Designing a minibinder for the helical face of bAvd

The target is a bacterial bAvd family protein from a diversity-generating retroelement. Its helical binding site mixes small and aliphatic side chains with lysines, arginines, a glutamate and a tyrosine. The chemical problem is to cover the nonpolar surface while leaving the charged and polar groups a partner or access to water.

Target sequence: MSKPHKRLVAWQKSIDLVLVEKVYEVSKNLPRDEIYGLTSQLRRAAVSVPSNIAEGAAGRSPGQFKNYLSVAIGSLNELATQIEIVRRIGYLSASAVAKTEALIDECLAVTYGLRKSLN

Starting binder, 68 residues in three helices: NLTFEELKAKIRALLDKVIELIGNGEDEEAQAAIDEEGEEIYQAIKEADLTDDNRELLFVLLGIVASV

Backbone model:
């Protein structure tokens, strides 16, 4: 992986770390009955984002890296849907999830930008 | 024993150091920092008085840093 892409990946990891931290924080407020349900699913989707970026960056061709980035984008969209479900069924208020939603949007934008840079 | 917030701060500081070293072209130094300081933080997380959730989060965050 080229030096400029290595810097972009490192920068994106700082944003992904904040997203993961926030998802763990908000998911603590879900009912305990959801430990193996929505709590687990939210955390799995959040962790999948940096995991796929790391896997794609590890000596992959640009085409393979783009495929891993597409999976990371899919995980961000899954996370967004799960946050919407949590809000709609009343587990968390709109204000409680607002920062998480903003972070998901930011991660999407950065991940799309990284994938585009590989063209 | 370090607190949850202190350990989280150490992980973020390590990530900031790694980003700076990579930015300077010092990739081997960045890896050495991950290997050495990451191991120290890993042991500190194991020893700290943490809830299961907080310990899990700290290990996840450290793993993200180590994959840089």
């Amino acid at each position: 992986m080229s030096k400029p892409h290595k810097r972009l990946v490192a920068w994106q990891k700082s944003i992904d770390l904040v997203l993961v931290e926030k998802v763990y924080e908000v998911s603590k407020n879900l009912p305990r009955d959801e430990i193996y349900g929505l709590t687990s699913q939210l955390r799995r989707a959040a962790v999948s984002v940096p995991s796929n970026i790391a896997e794609g960056a590890a000596g992959r061709s640009p085409g393979q890296f783009k495929n891993y980035l597409s999976v990371a984008i899919g995980s961000l969209n899954e996370l967004a849907t799960q946050i919407e479900i949590v809000r709609r069924i009343g587990y968390l208020s709109a204000s409680a999830v607002a920062k998480t939603e903003a972070l998901i949007d930011e991660c999407l934008a950065v991940t799309y930008g990284l994938r585009k840079s590989l063209n | 024993n370090l607190t949850f917030e202190e350990l989280k701060a150490k992980i973020r500081a390590l990530l900031d150091k790694v980003i700076e070293l990579i930015g300077n072209g010092e990739d081997e130094e960045a890896q050495a920092a991950i290997d050495e300081e990451g191991e120290e933080i890993y042991q500190a997380i194991k020893e700290a008085d943490l809830t299961d959730d907080n310990r899990e989060l700290l290990f996840v965050l450290l793993g993200i840093v180590a994959s840089v």

All structures and effects on binding described here come from computational prediction, not from experiment. Each variant is built on, and compared with, the best design so far, called the template. Changes always refer to the binder, whose first and third helices form most of the starting interface.

The first variant makes two changes in helix 3, D53W and I64W. Asp53 forms a salt bridge with target Arg43, and Ile64 lies against target Val20 and Pro50. Predicted affinity falls sharply. The model cannot place this binder reliably. Losing a charge pair and forcing an indole into a packed position could each be responsible.

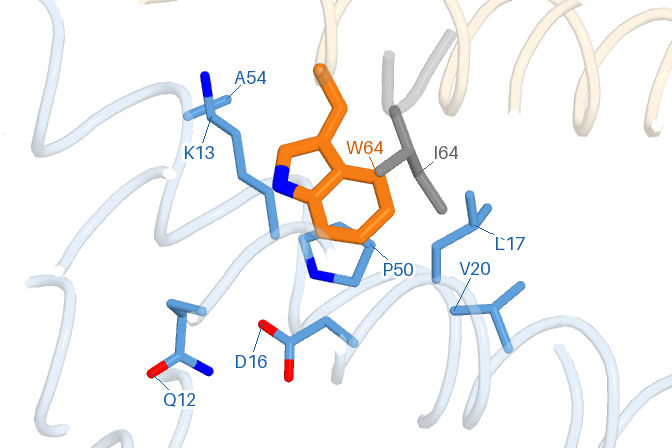
I64W near target Val20 and Pro50, with the old side chain gray, the new one orange and target residues blue. In every panel, a dashed line is a polar contact in that particular model; a bond that most other predictions lack is treated as absent in the text.

I19Q and I22W alter helix 1, where Ile19 rests on target Ala10 and Ile22 on target Lys6. The pair is predicted to be tolerated, with no clear gain, and is not kept. Gln19 still meets Ala10 and hydrogen-bonds to its backbone and to target Ser14. Trp22 spreads over target Met1, Lys6 and Val9, and its backbone bonds to Lys6. The new contacts may merely repay the cost of partly burying an amide.

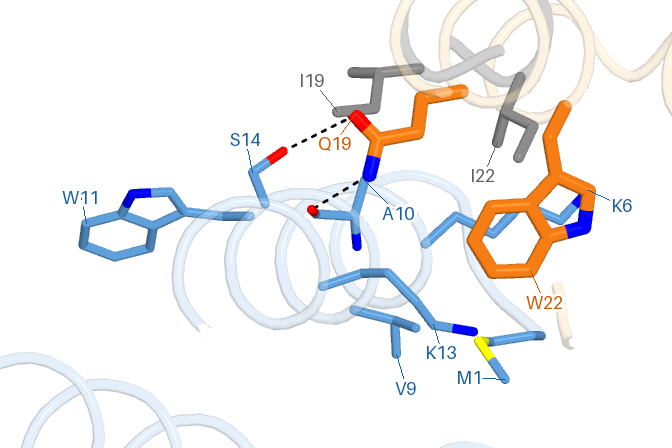
I22W and I19Q beside target Met1, Lys6, Val9, Ala10 and Ser14.

Another variant combines I22M, at the contact with target Lys6, and D53P, at the salt bridge to target Arg43. Predicted binding is weaker. Met22 only grazes Lys6 and Ala10, and Pro53 has no lasting partner. Binder Glu56 also lets go of target Tyr24, and binder Leu57 of target Glu21, which binder Leu61 now touches. Proline lacks both the charge and a backbone NH, so it may unsettle the start of helix 3, although the methionine could contribute.

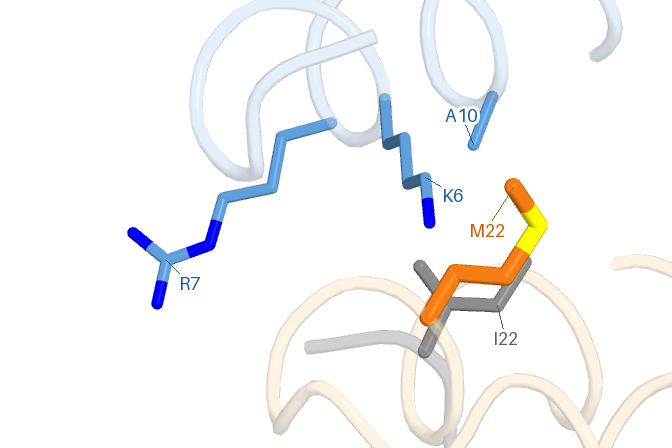
I22M with target Lys6, Arg7 and Ala10.

R12A replaces an arginine in helix 1 that pairs with target Glu21, and A44G alters a helix 2 position with no regular target contact. Predicted affinity rises, and this variant becomes the template. Neither new residue engages the target, but binder Val60 now meets target Val47. Binder Lys8 already pairs with Glu21, so the arginine's bridge may be redundant. The contacts do not show which change brings the gain.

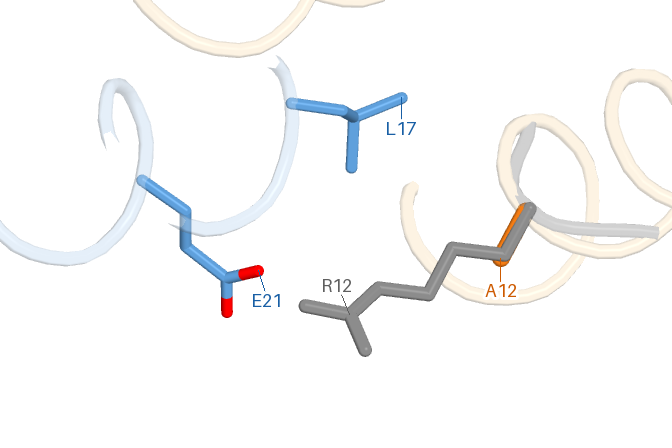
R12A near target Leu17 and Glu21.

Next come L57I and V68Y. Leu57 sits against target Glu21 and Tyr24, while the C-terminal Val68 just brushes target Lys13. Together they are predicted to be very damaging. Tyr68 lies against Lys13, but Ile57 retains only Tyr24. The binder gains contacts with target Leu17 and Glu21 elsewhere, yet loses those from Leu15 to Lys13, from Val60 to Val47, and the hydrogen bond from Glu56 to Tyr24. Isoleucine branches closer to the backbone than leucine and may shift the helix, though the tyrosine cannot be excluded.

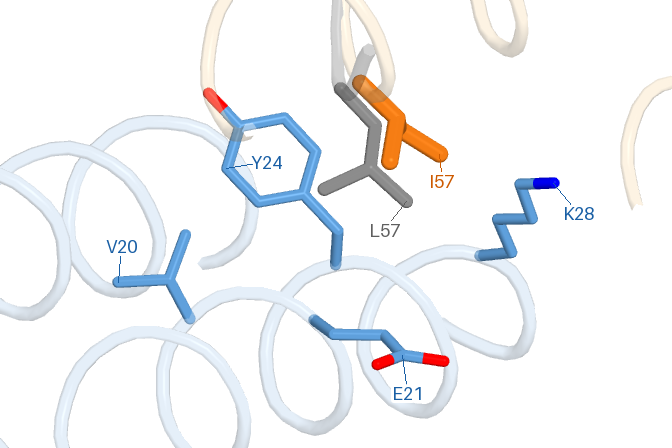
L57I among target Val20, Glu21, Tyr24 and Lys28.

K8G and L57F both replace neighbors of target Glu21: Lys8 lies along it and forms a salt bridge, and Leu57 touches it and Tyr24. Predicted binding is much weaker. No dependable complex emerges. Glycine removes the charge partner and tends to loosen a helix, while phenylalanine adds bulk nearby, so either could be the cause.

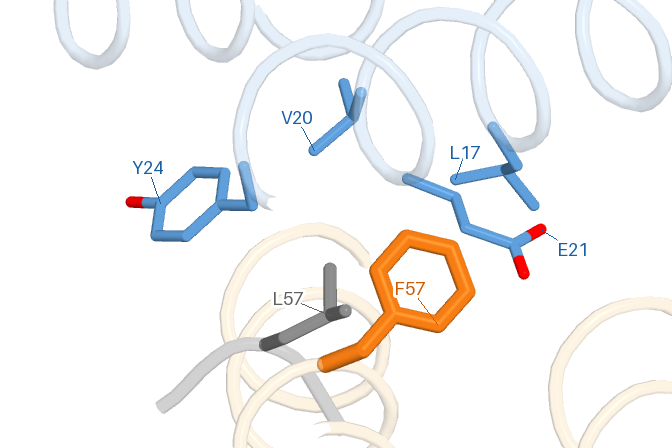
L57F with target Leu17, Val20, Glu21 and Tyr24.

E56D and V65A shorten side chains in helix 3. Glu56 lies against target Tyr24 and hydrogen-bonds to it, and Val65 lightly touches target Leu17. Predicted affinity falls. Neither replacement keeps a stable contact, although binder Ile64 picks up Leu17. Aspartate has the same charge as glutamate but is one methylene shorter, which suggests that reach matters here. The smaller residue at 65 may add to the loss.

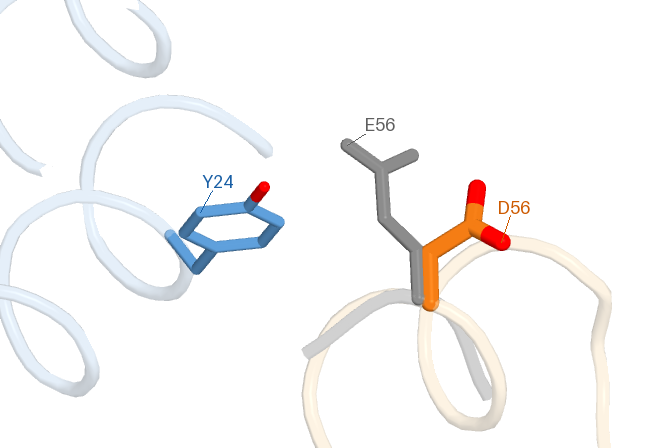
E56D next to target Tyr24.

K8M and D27N exchange charged residues for neutral ones of similar size. Lys8 pairs with target Glu21, and Asp27 in helix 2 with target Lys6. The combination is predicted to be severely damaging. The binder's placement becomes uncertain. Because the shapes change little, the likeliest explanation is the loss of one or both salt bridges.

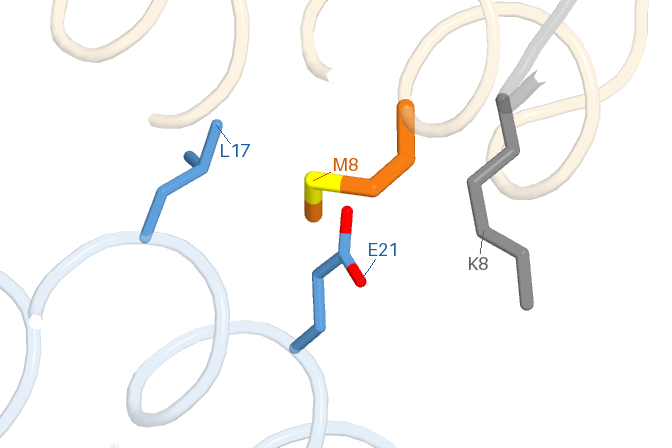
K8M near target Leu17 and Glu21.

L57D replaces the leucine against target Glu21 and Tyr24, and S67A removes the hydroxyl from a tail residue that hydrogen-bonds to target Lys13. Predicted affinity drops steeply. Again there is no trustworthy model of the complex. Aspartate gives up nonpolar surface and brings a negative charge close to Glu21, a plausible cause, though the serine's share is unknown.

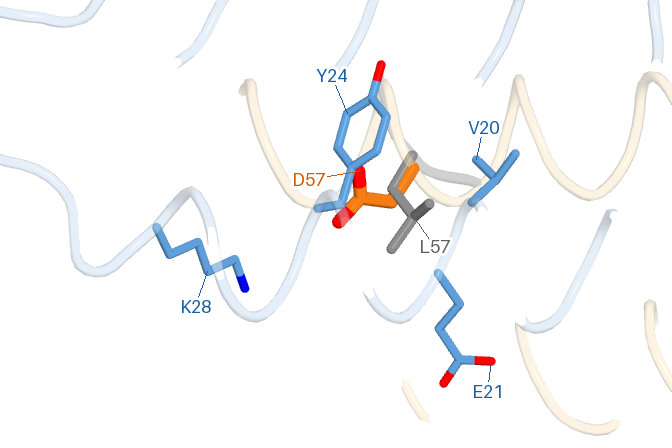
L57D, overlaid on the template's pose, with target Val20, Glu21, Tyr24 and Lys28.

I22T and L61Y alter both contacting helices. In this template Ile22 touches target Lys6, Arg7 and Ala10, and Leu61 covers target Leu17 and Val20. Predicted binding is far weaker. The model finds no convincing way to dock the variant. Tyrosine may be too large and polar for the central aliphatic patch, and threonine offers less nonpolar surface than isoleucine.

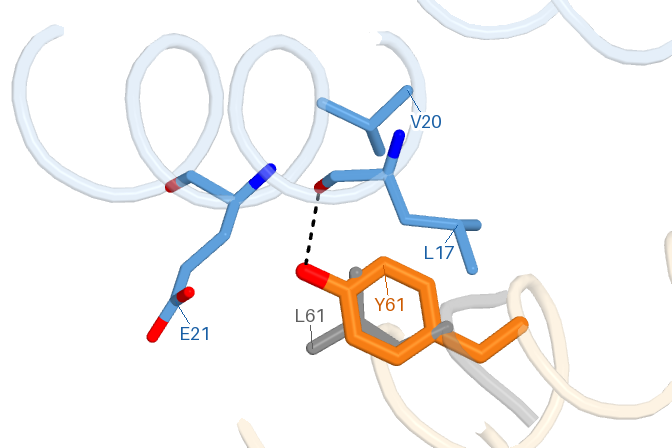
L61Y facing target Leu17, Val20 and Glu21.

V68Q changes only the terminal valine, which makes glancing contact with target Lys13. It is predicted to be advantageous and joins R12A and A44G in the template. Gln68 lightly touches target Val9, Lys13, Ala54, Ala57 and Ala58, and binder Ile19 now reaches target Trp11. Here the gain belongs to one change. A flexible amide probably suits a partly exposed chain end, where it can touch the target and remain hydrated.

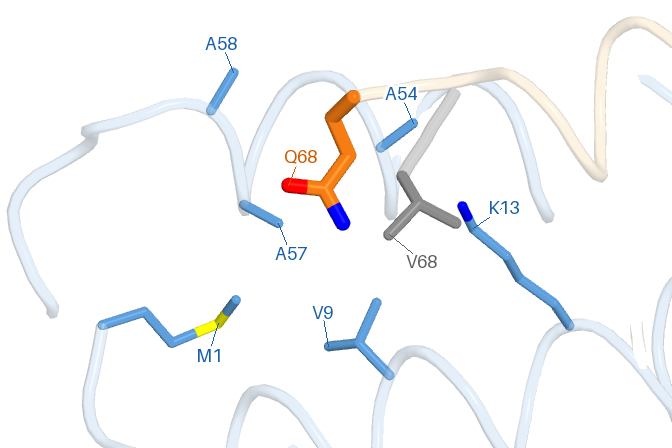
V68Q among target Val9, Lys13, Ala54, Ala57 and Ala58.

L57F is now made alone, at a leucine that contacts target Val20, Glu21 and Tyr24. Predicted affinity falls a long way. Phe57 keeps Glu21 and Tyr24 but not Val20, while binder Glu56 loses Tyr24 and binder Ile19 loses Trp11. The ring appears to disturb the fit both locally and far along the interface. Together with the isoleucine and aspartate variants, this points to a need for leucine's shape as well as its nonpolar character.

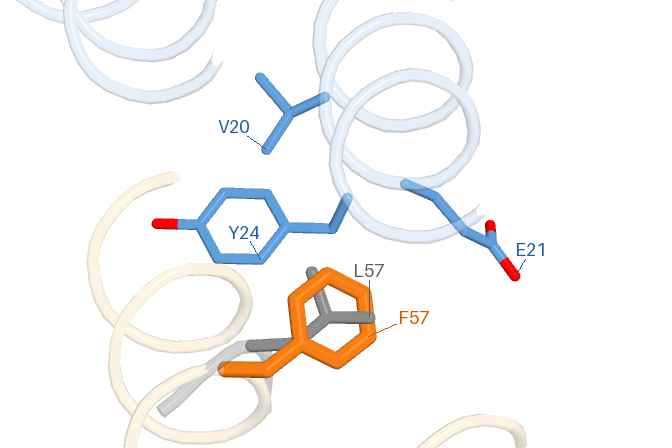
L57F beside target Val20, Glu21 and Tyr24.

E56I and V60A lie a turn apart on helix 3, where Glu56 bonds to target Tyr24 and Val60 touches target Val47. For this pair, predicted binding is much weaker. No bound arrangement is modelled with confidence. Isoleucine cannot accept the tyrosine's hydrogen bond and, like aspartate, is shorter than glutamate, while alanine may leave a gap at Val47.

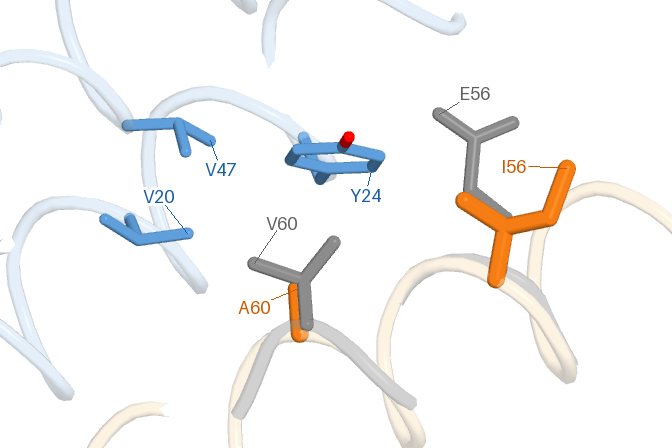
V60A and E56I, overlaid on the template's pose, with target Val20, Tyr24 and Val47.

A12R restores the arginine where Ala12 has no consistent partner, and Q68N shortens the glutamine that skims target Val9, Lys13 and the alanines nearby. Predicted affinity rises, and both changes enter the template. Asn68 settles against target Ala58. Arg12 hydrogen-bonds to the backbone of target Ser14 instead of returning to Glu21. Either contact might explain the gain. Since both removing and restoring the arginine accompany improvements, its value may depend on context, or the accompanying changes may be responsible.

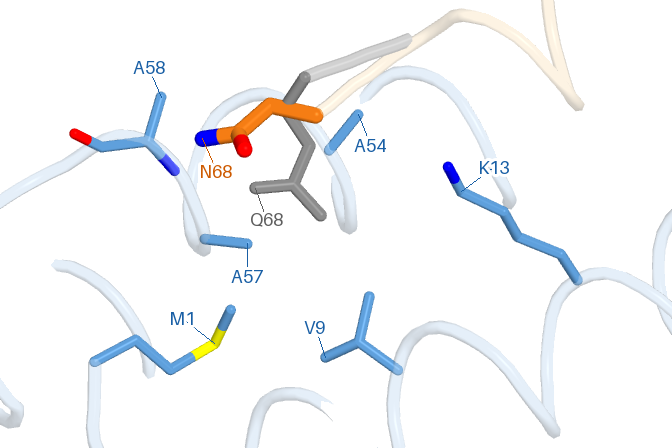
Q68N near target Val9, Lys13, Ala54, Ala57 and Ala58.

K8H and L15M fall in helix 1, at the salt bridge with target Glu21 and at a leucine spanning target Lys13, Ser14 and Leu17. They are predicted to be damaging. Met15 keeps the same neighbors, while His8 touches Glu21 with a hydrogen bond in place of the salt bridge. Binder Leu61 gains Glu21, but Leu57 loses it, Ile19 leaves Trp11, and Ile64 loses a backbone bond to Lys13. A mostly neutral histidine is probably a poor substitute for lysine, consistent with the glycine and methionine variants, though none isolates position 8.

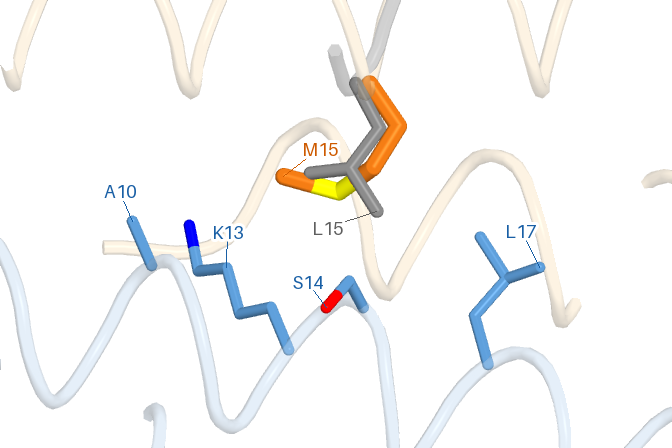
L15M against target Ala10, Lys13, Ser14 and Leu17.

L57F is tried alone on the updated template, where Leu57 contacts target Glu21 and Tyr24. Predicted binding is again far weaker. Phe57 touches both, and binder Ile22 gains target Ala10. However, binder Lys8 no longer packs along Glu21, Asn54 loses its hydrogen bond to target Lys28, and Ile19 loses Trp11. The ring seems to keep its own neighbors at the expense of the surrounding fit.

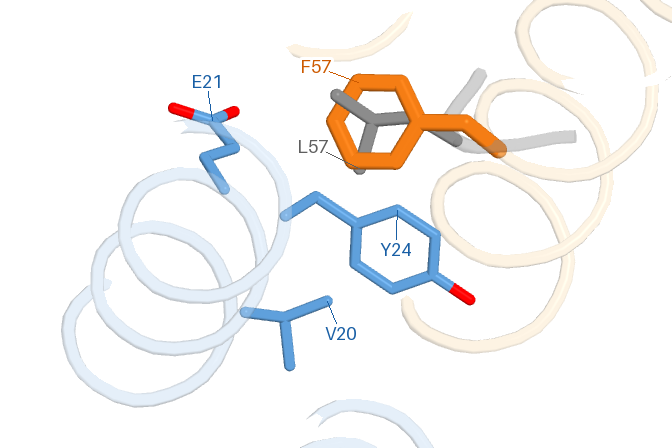
L57F in the updated template, with target Val20, Glu21 and Tyr24.

A32K and E40Q change helix 2 residues that have no sustained contact with the target. Predicted affinity is essentially unchanged, and the template stays. The new residues also remain clear of the interface, which probably explains why a more positive charge here matters little.

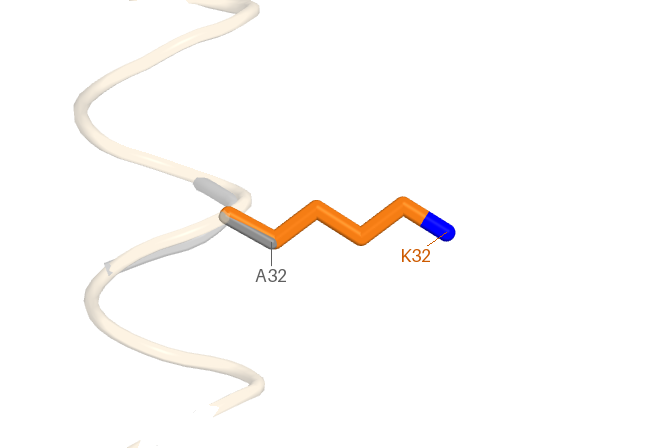
A32K, with no target residue near enough to be drawn.

The best design is the template produced by A12R and Q68N. It differs from the start only by A44G and V68N, yet its predicted binding is much stronger and its interface is modelled with confidence.

Final sequence: NLTFEELKAKIRALLDKVIELIGNGEDEEAQAAIDEEGEEIYQGIKEADLTDDNRELLFVLLGIVASN

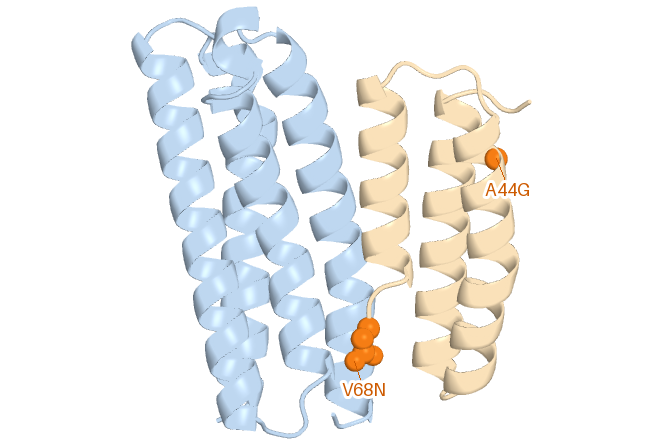
The final complex, with the target pale blue, the binder pale orange and the side chains that differ from the start as orange spheres.

For this target, the predictions favor a closely fitted aliphatic center. Binder Leu15, Leu61, Ile64 and Val65 gather around target Leu17, with Leu61 and Ile64 also covering Val20. Binder Val60 meets target Val47, and Ile19 and Ile22 extend the contact toward Trp11 and Lys6. Leucine at 57, against target Glu21 and Tyr24, is the best-supported requirement.

Around that center, the predictions favor matched polar partners: binder Lys8 for target Glu21, Asp27 for Lys6, Asp53 for Arg43, Asn54 for Lys28, and the full length of Glu56 for Tyr24. At the C-terminus, the binder's backbone bonds to target Lys13, and an amide side chain at 68 is preferred. Much of this evidence comes from paired changes, so individual contributions remain uncertain. The predictions argue against aromatic rings at 57 and probably at 61 and 64, against an acid facing Glu21, and against removing the charge pairs at 8, 27 and 53. Positions 32 and 40 appear to leave room for variation.